The target is UPF0201 protein Mpt1_c12220, from Archaea.

Target sequence: MVSVQITCPVYPSEDPEKVKDAILNIFPGASLETDDRWIRGEADTDKFYKLIRKQKILDSTRSMMFKGARGGRITLHLNKQVAVVGKISFTEPRTILGTITVTIECDDPEVLIDSIAPRTVDGEEV

Starting nanobody, numbered sequentially rather than by an antibody scheme: DVQLVESGGGLVQPGGSLRLSCAASESGSFKLMAAWYRQGPGEQRELVAVIRIADFINYADSVKGRFTISRDNAKNMVYLLMSNLRPEDTAVYYCNRSRRGPWGQGTQVTVSS

None of these binders has been made or tested, so all structures and outcomes are computed predictions.

## Candidate 1: p.Phe56Met

Problem: In the binder's CDR2, Phe56 rests against target Tyr49 and Lys50. Would you expect p.Phe56Met to help engagement?

Solution: No, predicted engagement seems unaffected. Methionine reaches the same two residues, suggesting that a long nonpolar side chain can stand in for the ring. The starting design stays.

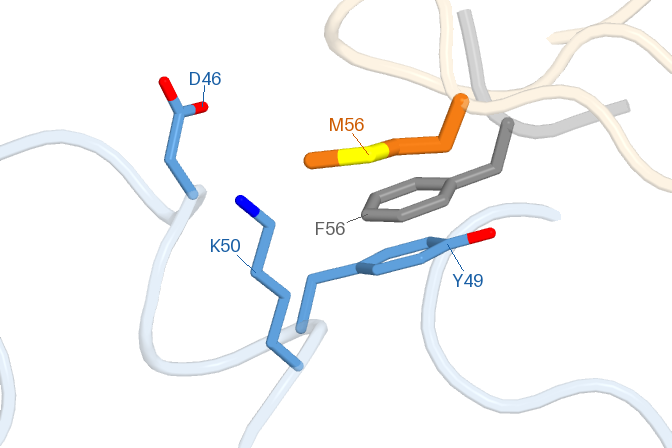
The p.Phe56Met site, with the old side chain gray, the new one orange, and target Asp46, Tyr49 and Lys50 blue. These views use one predicted model apiece and draw its polar contacts as dashes; the discussion ignores those that don't recur across predictions.

## Candidate 2: p.Arg52Gln and p.Arg97Ile

Problem: Binder Arg52 in CDR2 forms a salt bridge with target Glu125 and hydrogen-bonds to the Asp114 backbone, while CDR3's Arg97 pairs with target Asp108. Do p.Arg52Gln and p.Arg97Ile hurt predicted binding?

Solution: Yes, severely, and both are dropped. The candidate has no reliable placement on the target. Losing two salt bridges may be responsible, but neither mutation can be blamed individually.

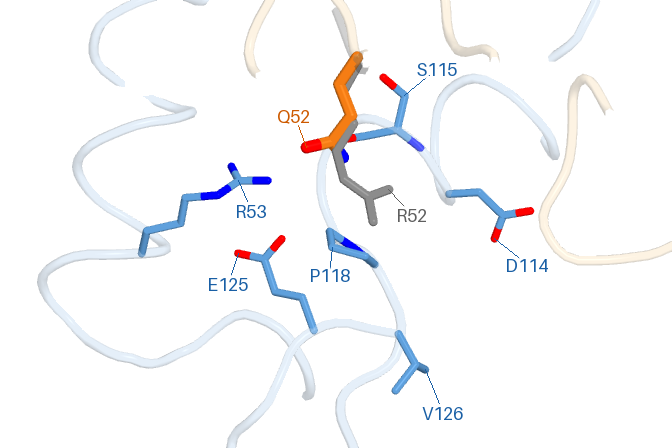
The p.Arg52Gln site, overlaid on the earlier design's pose, with target Arg53, Asp114 and Glu125.

## Candidate 3: p.Arg99Tyr

Problem: Binder Arg99 in CDR3 leans on target Val126. How would you describe the impact of p.Arg99Tyr?

Solution: Positive, the prediction says, making this the best design so far. Tyrosine hydrogen-bonds to target Arg62 and Arg119 and lies against Asp114. A pair of target arginines probably accommodates a neutral, polar ring better than another positive charge.

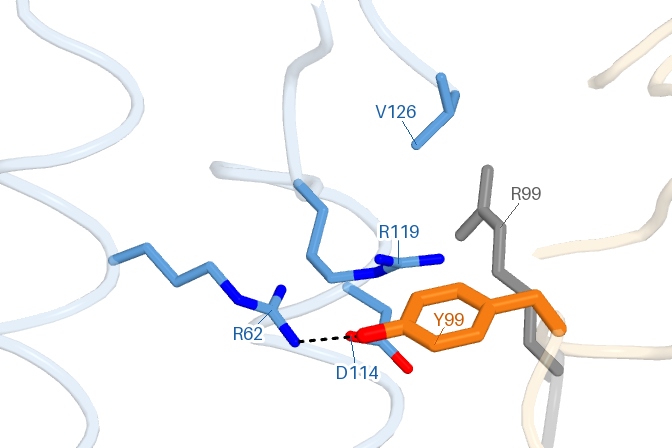
The p.Arg99Tyr site with target Arg62, Asp114, Arg119 and Val126.

## Candidate 4: p.Arg52Phe and p.Ile53Phe

Problem: Binder Arg52 pairs with target Glu125, while its neighbor Ile53 touches target Tyr49 and makes a backbone hydrogen bond to Ser115. If we make p.Arg52Phe and p.Ile53Phe, do we lose predicted affinity?

Solution: Yes, predicted affinity falls sharply, and the pair is discarded. No dependable bound arrangement emerges. Two adjacent rings may crowd the site, and neither can replace arginine's polar bonds.

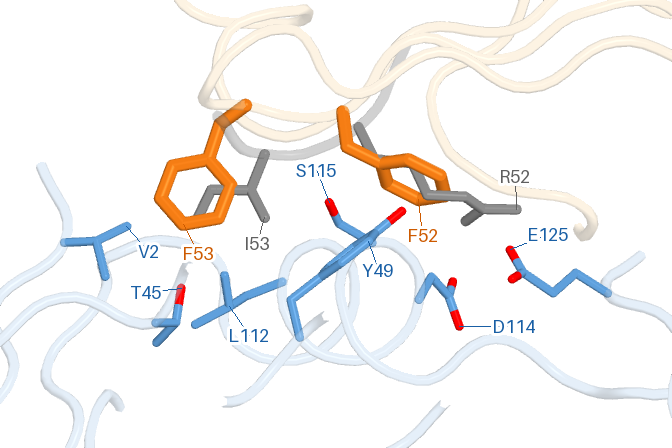
The p.Arg52Phe and p.Ile53Phe sites, overlaid on the earlier design's pose, with target Tyr49, Ser115 and Glu125.

## Candidate 5: p.Ala54Phe

Problem: Binder Ala54 in CDR2 only grazes target Asp46. Were the binder to carry p.Ala54Phe, how would it fare?

Solution: It is predicted to fare worse than the best design so far, so alanine stays. The ring gains contact with target Thr45 and Asp46, which does not explain the decline.

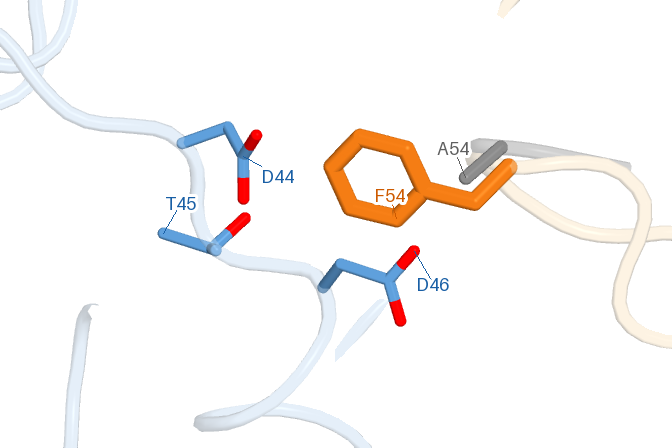
The p.Ala54Phe site with target Asp44, Thr45 and Asp46.

## Candidate 6: p.Tyr99Glu

Problem: Binder Tyr99 hydrogen-bonds to target Arg62 and Arg119. Would you expect p.Tyr99Glu to help engagement?

Solution: No, modelled engagement is about the same, and tyrosine is retained. Glutamate forms a salt bridge with target Arg119, which plausibly makes up for the ring's lost contacts.

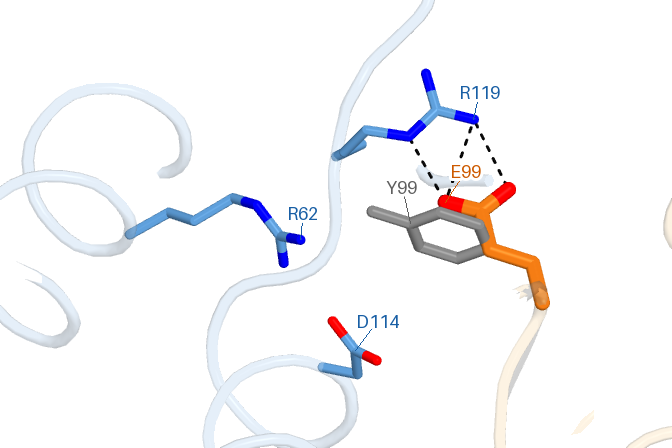
The p.Tyr99Glu site with target Arg62, Asp114 and Arg119.

## Candidate 7: p.Met33Arg and p.Asn58Lys

Problem: Binder Met33 in CDR1 sits against target Asp114 and Ser115, while CDR2's Asn58 brushes target Tyr49 and Glu125. Do p.Met33Arg and p.Asn58Lys hurt predicted binding?

Solution: No, they are predicted to help, and both carry forward. Arg33 keeps methionine's partners, while Lys58 forms a salt bridge with target Glu124 and touches Glu125. Added positive charge probably suits this acidic stretch, though the two contributions cannot be separated.

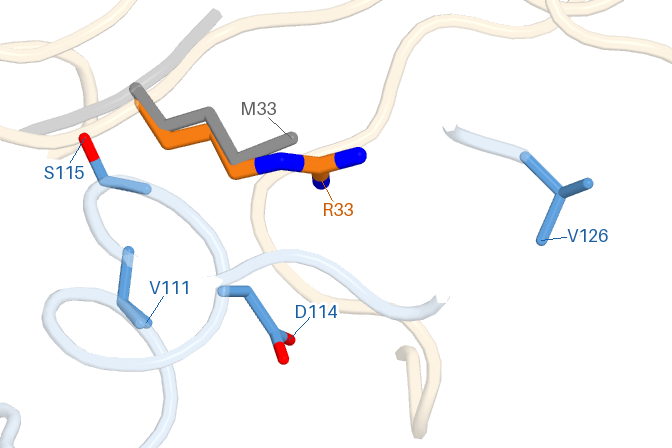
The p.Met33Arg site with target Val111, Asp114, Ser115 and Val126.

## Candidate 8: p.Arg33Ile and p.Lys58Asn

Problem: Binder Arg33 contacts target Asp114 and Ser115, and binder Lys58 pairs with target Glu124. How would you describe the impact of p.Arg33Ile with p.Lys58Asn?

Solution: Negative, by prediction, so neither is kept. Isoleucine touches only target Ser115, and asparagine scarcely reaches Glu125. Giving up two positive charges beside an acidic surface is the likely cost.

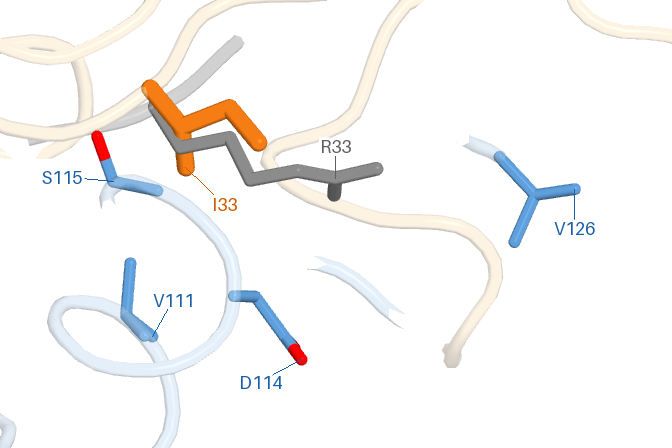
The p.Arg33Ile site with target Val111, Asp114, Ser115 and Val126.

## Candidate 9: p.Ile53Val and p.Phe56Thr

Problem: Binder Ile53 makes a backbone hydrogen bond to target Ser115, and binder Phe56 covers target Tyr49 and Lys50. If we make p.Ile53Val and p.Phe56Thr, do we lose predicted affinity?

Solution: Yes, computed affinity falls, and both are set aside. Valine preserves the backbone bond, but threonine misses target Lys50, and binder Tyr99 loses some packing. Position 56 may need a longer reach, although it is not changed alone here.

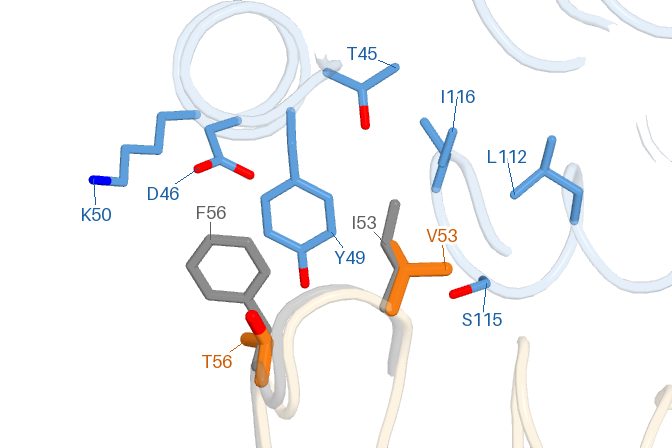
The p.Ile53Val and p.Phe56Thr sites with target Tyr49, Lys50 and Ser115.

## Candidate 10: p.Ile53Val and p.Ala54Phe

Problem: Binder Ile53 bonds through its backbone to target Ser115, while binder Ala54 skims target Asp46. Were the binder to carry p.Ile53Val and p.Ala54Phe, how would it fare?

Solution: It is predicted to be on par with the best design so far, which stands. Valine keeps the bond and nestles against target Tyr49 and Ser115, while phenylalanine meets Thr45, Asp46 and Tyr49. A smaller neighbor might make room for the ring, but the binder has also changed elsewhere since candidate 5.

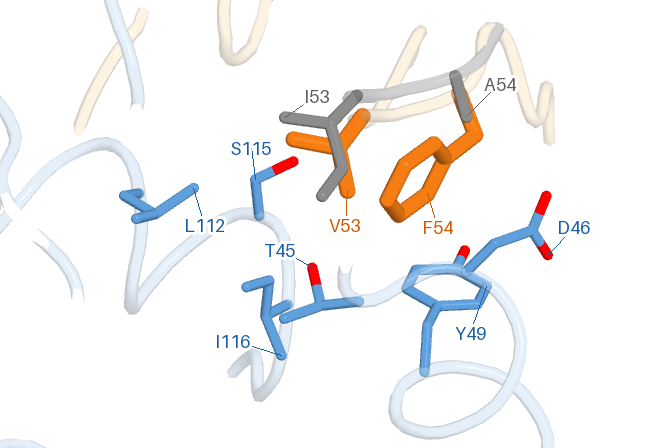
The p.Ile53Val and p.Ala54Phe sites with target Thr45, Asp46, Tyr49 and Ser115.

## Candidate 11: p.Lys58Asn and p.Tyr99Arg

Problem: Binder Lys58 pairs with target Glu124, and binder Tyr99 now fits among target Arg62, Asp114, Pro118, Arg119 and Val126. Would you expect the reversions p.Lys58Asn and p.Tyr99Arg to help?

Solution: No, they are expected to hinder engagement greatly and are dropped. The salt bridge to Glu124 disappears, and Arg99 touches only target Val126. These losses apparently outweigh a new bridge from binder Arg33 to target Glu125.

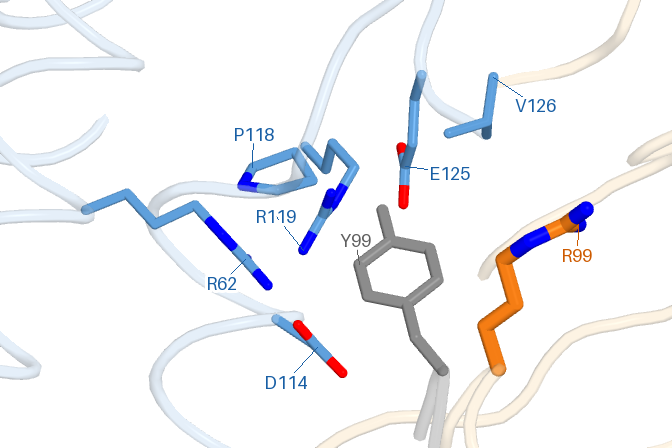
The p.Tyr99Arg site with target Arg62, Asp114, Arg119 and Val126.

## Candidate 12: p.Arg97Thr

Problem: Binder Arg97 forms a salt bridge with target Asp108. Does p.Arg97Thr hurt predicted binding?

Solution: No, predicted binding is essentially unchanged, and arginine stays. Threonine makes only glancing contact with target Val111, so the bridge seems dispensable. This hints that position 52 mattered more in candidate 2, albeit in a different background.

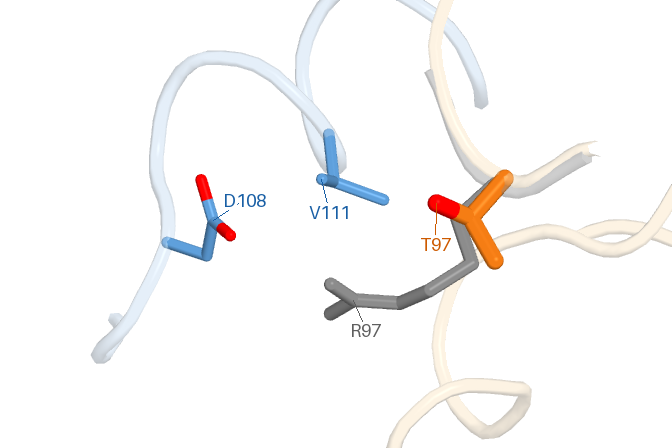
The p.Arg97Thr site with target Asp108 and Val111.

## Candidate 13: p.Arg52His and p.Gly101Asp

Problem: Binder Arg52 bonds to target Tyr49 and Glu125 but sits near the target's like-charged Arg53. CDR3's Gly101 has no lasting target contact. How would you describe the impact of p.Arg52His with p.Gly101Asp?

Solution: The predicted impact is positive, and both join the best design so far. Histidine hydrogen-bonds to target Tyr49, Glu125 and the Ser115 backbone, while binder Arg33 gains bonds to target Glu125 and the Asp114 backbone. Relief of charge repulsion may contribute. Binder Asp101 makes no stable contact, but an indirect effect remains possible.

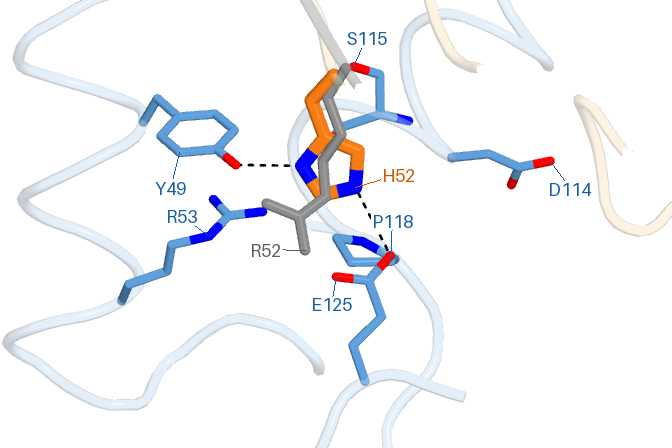
The p.Arg52His site with target Tyr49, Arg53, Ser115 and Glu125.

## Candidate 14: p.Leu32Arg and p.Tyr99Trp

Problem: Binder Leu32 in CDR1 rests on target Val111 and Leu112, and binder Tyr99 hydrogen-bonds to the backbones of target Arg119 and Val126. If we make p.Leu32Arg and p.Tyr99Trp, do we lose predicted affinity?

Solution: Yes, modelled affinity falls steeply, so neither is adopted. Arginine adds a salt bridge to target Asp108, but tryptophan loses both hydrogen bonds and much of tyrosine's packing. Charge on a nonpolar patch, an oversized ring, or both could be responsible.

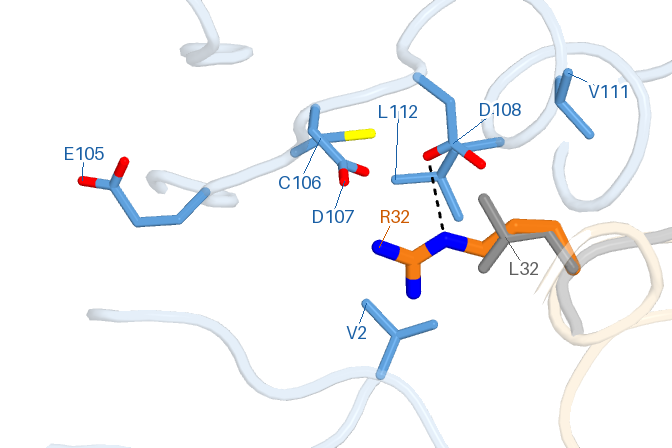
The p.Leu32Arg site with target Asp108, Val111 and Leu112.

## Candidate 15: p.Phe56Trp and p.Tyr99Phe

Problem: Binder Phe56 spans target Asp46, Tyr49 and Lys50, while binder Tyr99 bonds to target Arg119 and Val126. Were the binder to carry p.Phe56Trp and p.Tyr99Phe, how would it fare?

Solution: It is predicted to trail the best design so far, which stays. Tryptophan loses target Asp46. Phe99 touches target Phe66 and Asp114 but gives up the bonds to Arg119 and Val126. The missing hydroxyl may matter, though the paired mutation leaves this uncertain.

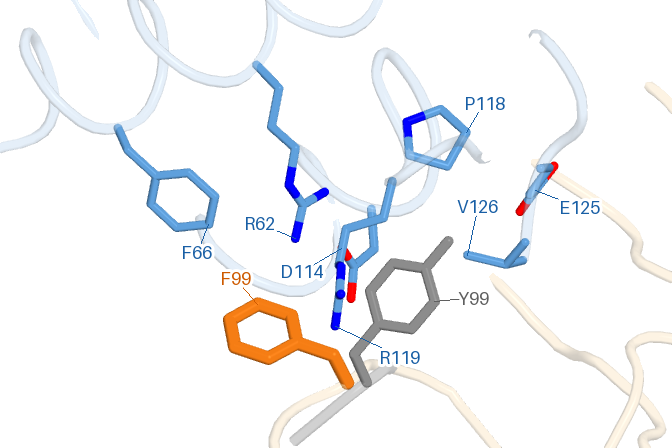
The p.Tyr99Phe site with target Phe66, Asp114, Arg119 and Val126.

## Candidate 16: p.Leu32Ile

Problem: Binder Leu32 lies on target Val111 and Leu112, with a backbone hydrogen bond to Ser115. Would you expect p.Leu32Ile to help engagement?

Solution: No, predicted engagement seems unaffected, and leucine remains. Isoleucine keeps those contacts and adds target Val2, while some polar bonds elsewhere shift or disappear. Either branched, nonpolar side chain appears to suit this patch.

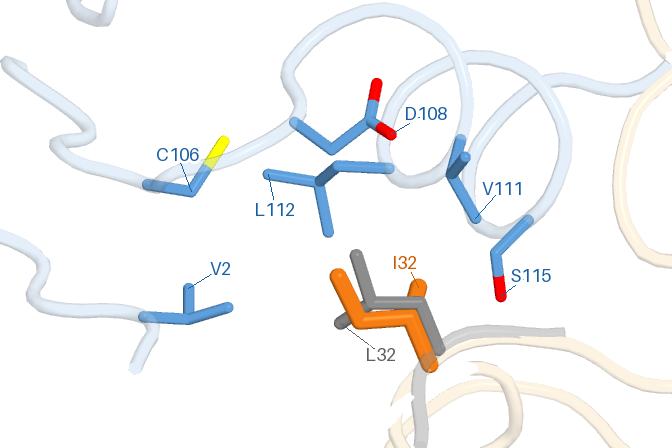
The p.Leu32Ile site with target Val2, Val111, Leu112 and Ser115.

## What this target wants

The overall best is candidate 13, predicted to bind far better than the starting design. It carries p.Met33Arg, p.Arg52His, p.Asn58Lys, p.Arg99Tyr and p.Gly101Asp.

Final sequence: DVQLVESGGGLVQPGGSLRLSCAASESGSFKLRAAWYRQGPGEQRELVAVIHIADFIKYADSVKGRFTISRDNAKNMVYLLMSNLRPEDTAVYYCNRSYRDPWGQGTQVTVSS

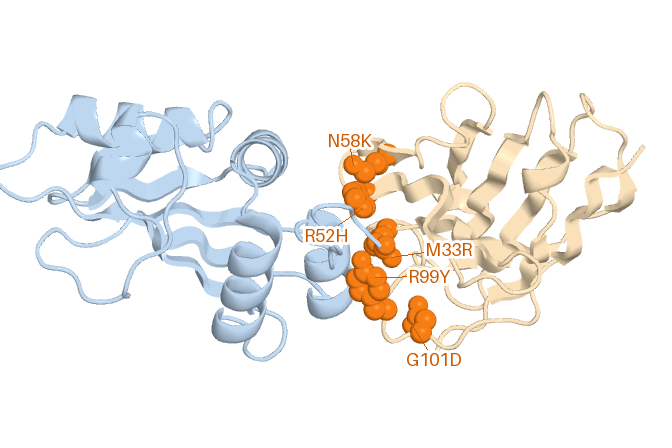
The final complex, with the target pale blue, the binder pale orange, and side chains that differ from the start as orange spheres.

The predictions favor a binder that matches the target's charges patch by patch. Binder Arg33 and Lys58 supply positive charge beside target Asp114, Glu124 and Glu125. Near the target's arginines, neutral hydrogen-bonding residues are favored: Tyr99, where glutamate also served in an earlier background, and His52, introduced only alongside Asp101.

For packing, they favor leucine or isoleucine at binder position 32, against target Val111 and Leu112, and phenylalanine or methionine at 56, against target Tyr49 and Lys50. Backbone hydrogen bonds from binder positions 32 and 53 hold target Ser115.

The predictions argue against arginine at binder position 99 and phenylalanine at 54 on its own. Paired mutations also caution against glutamine or phenylalanine at 52, losing Lys58, and rings without a hydroxyl at 99. An extra contact or salt bridge does not by itself promise better predicted binding.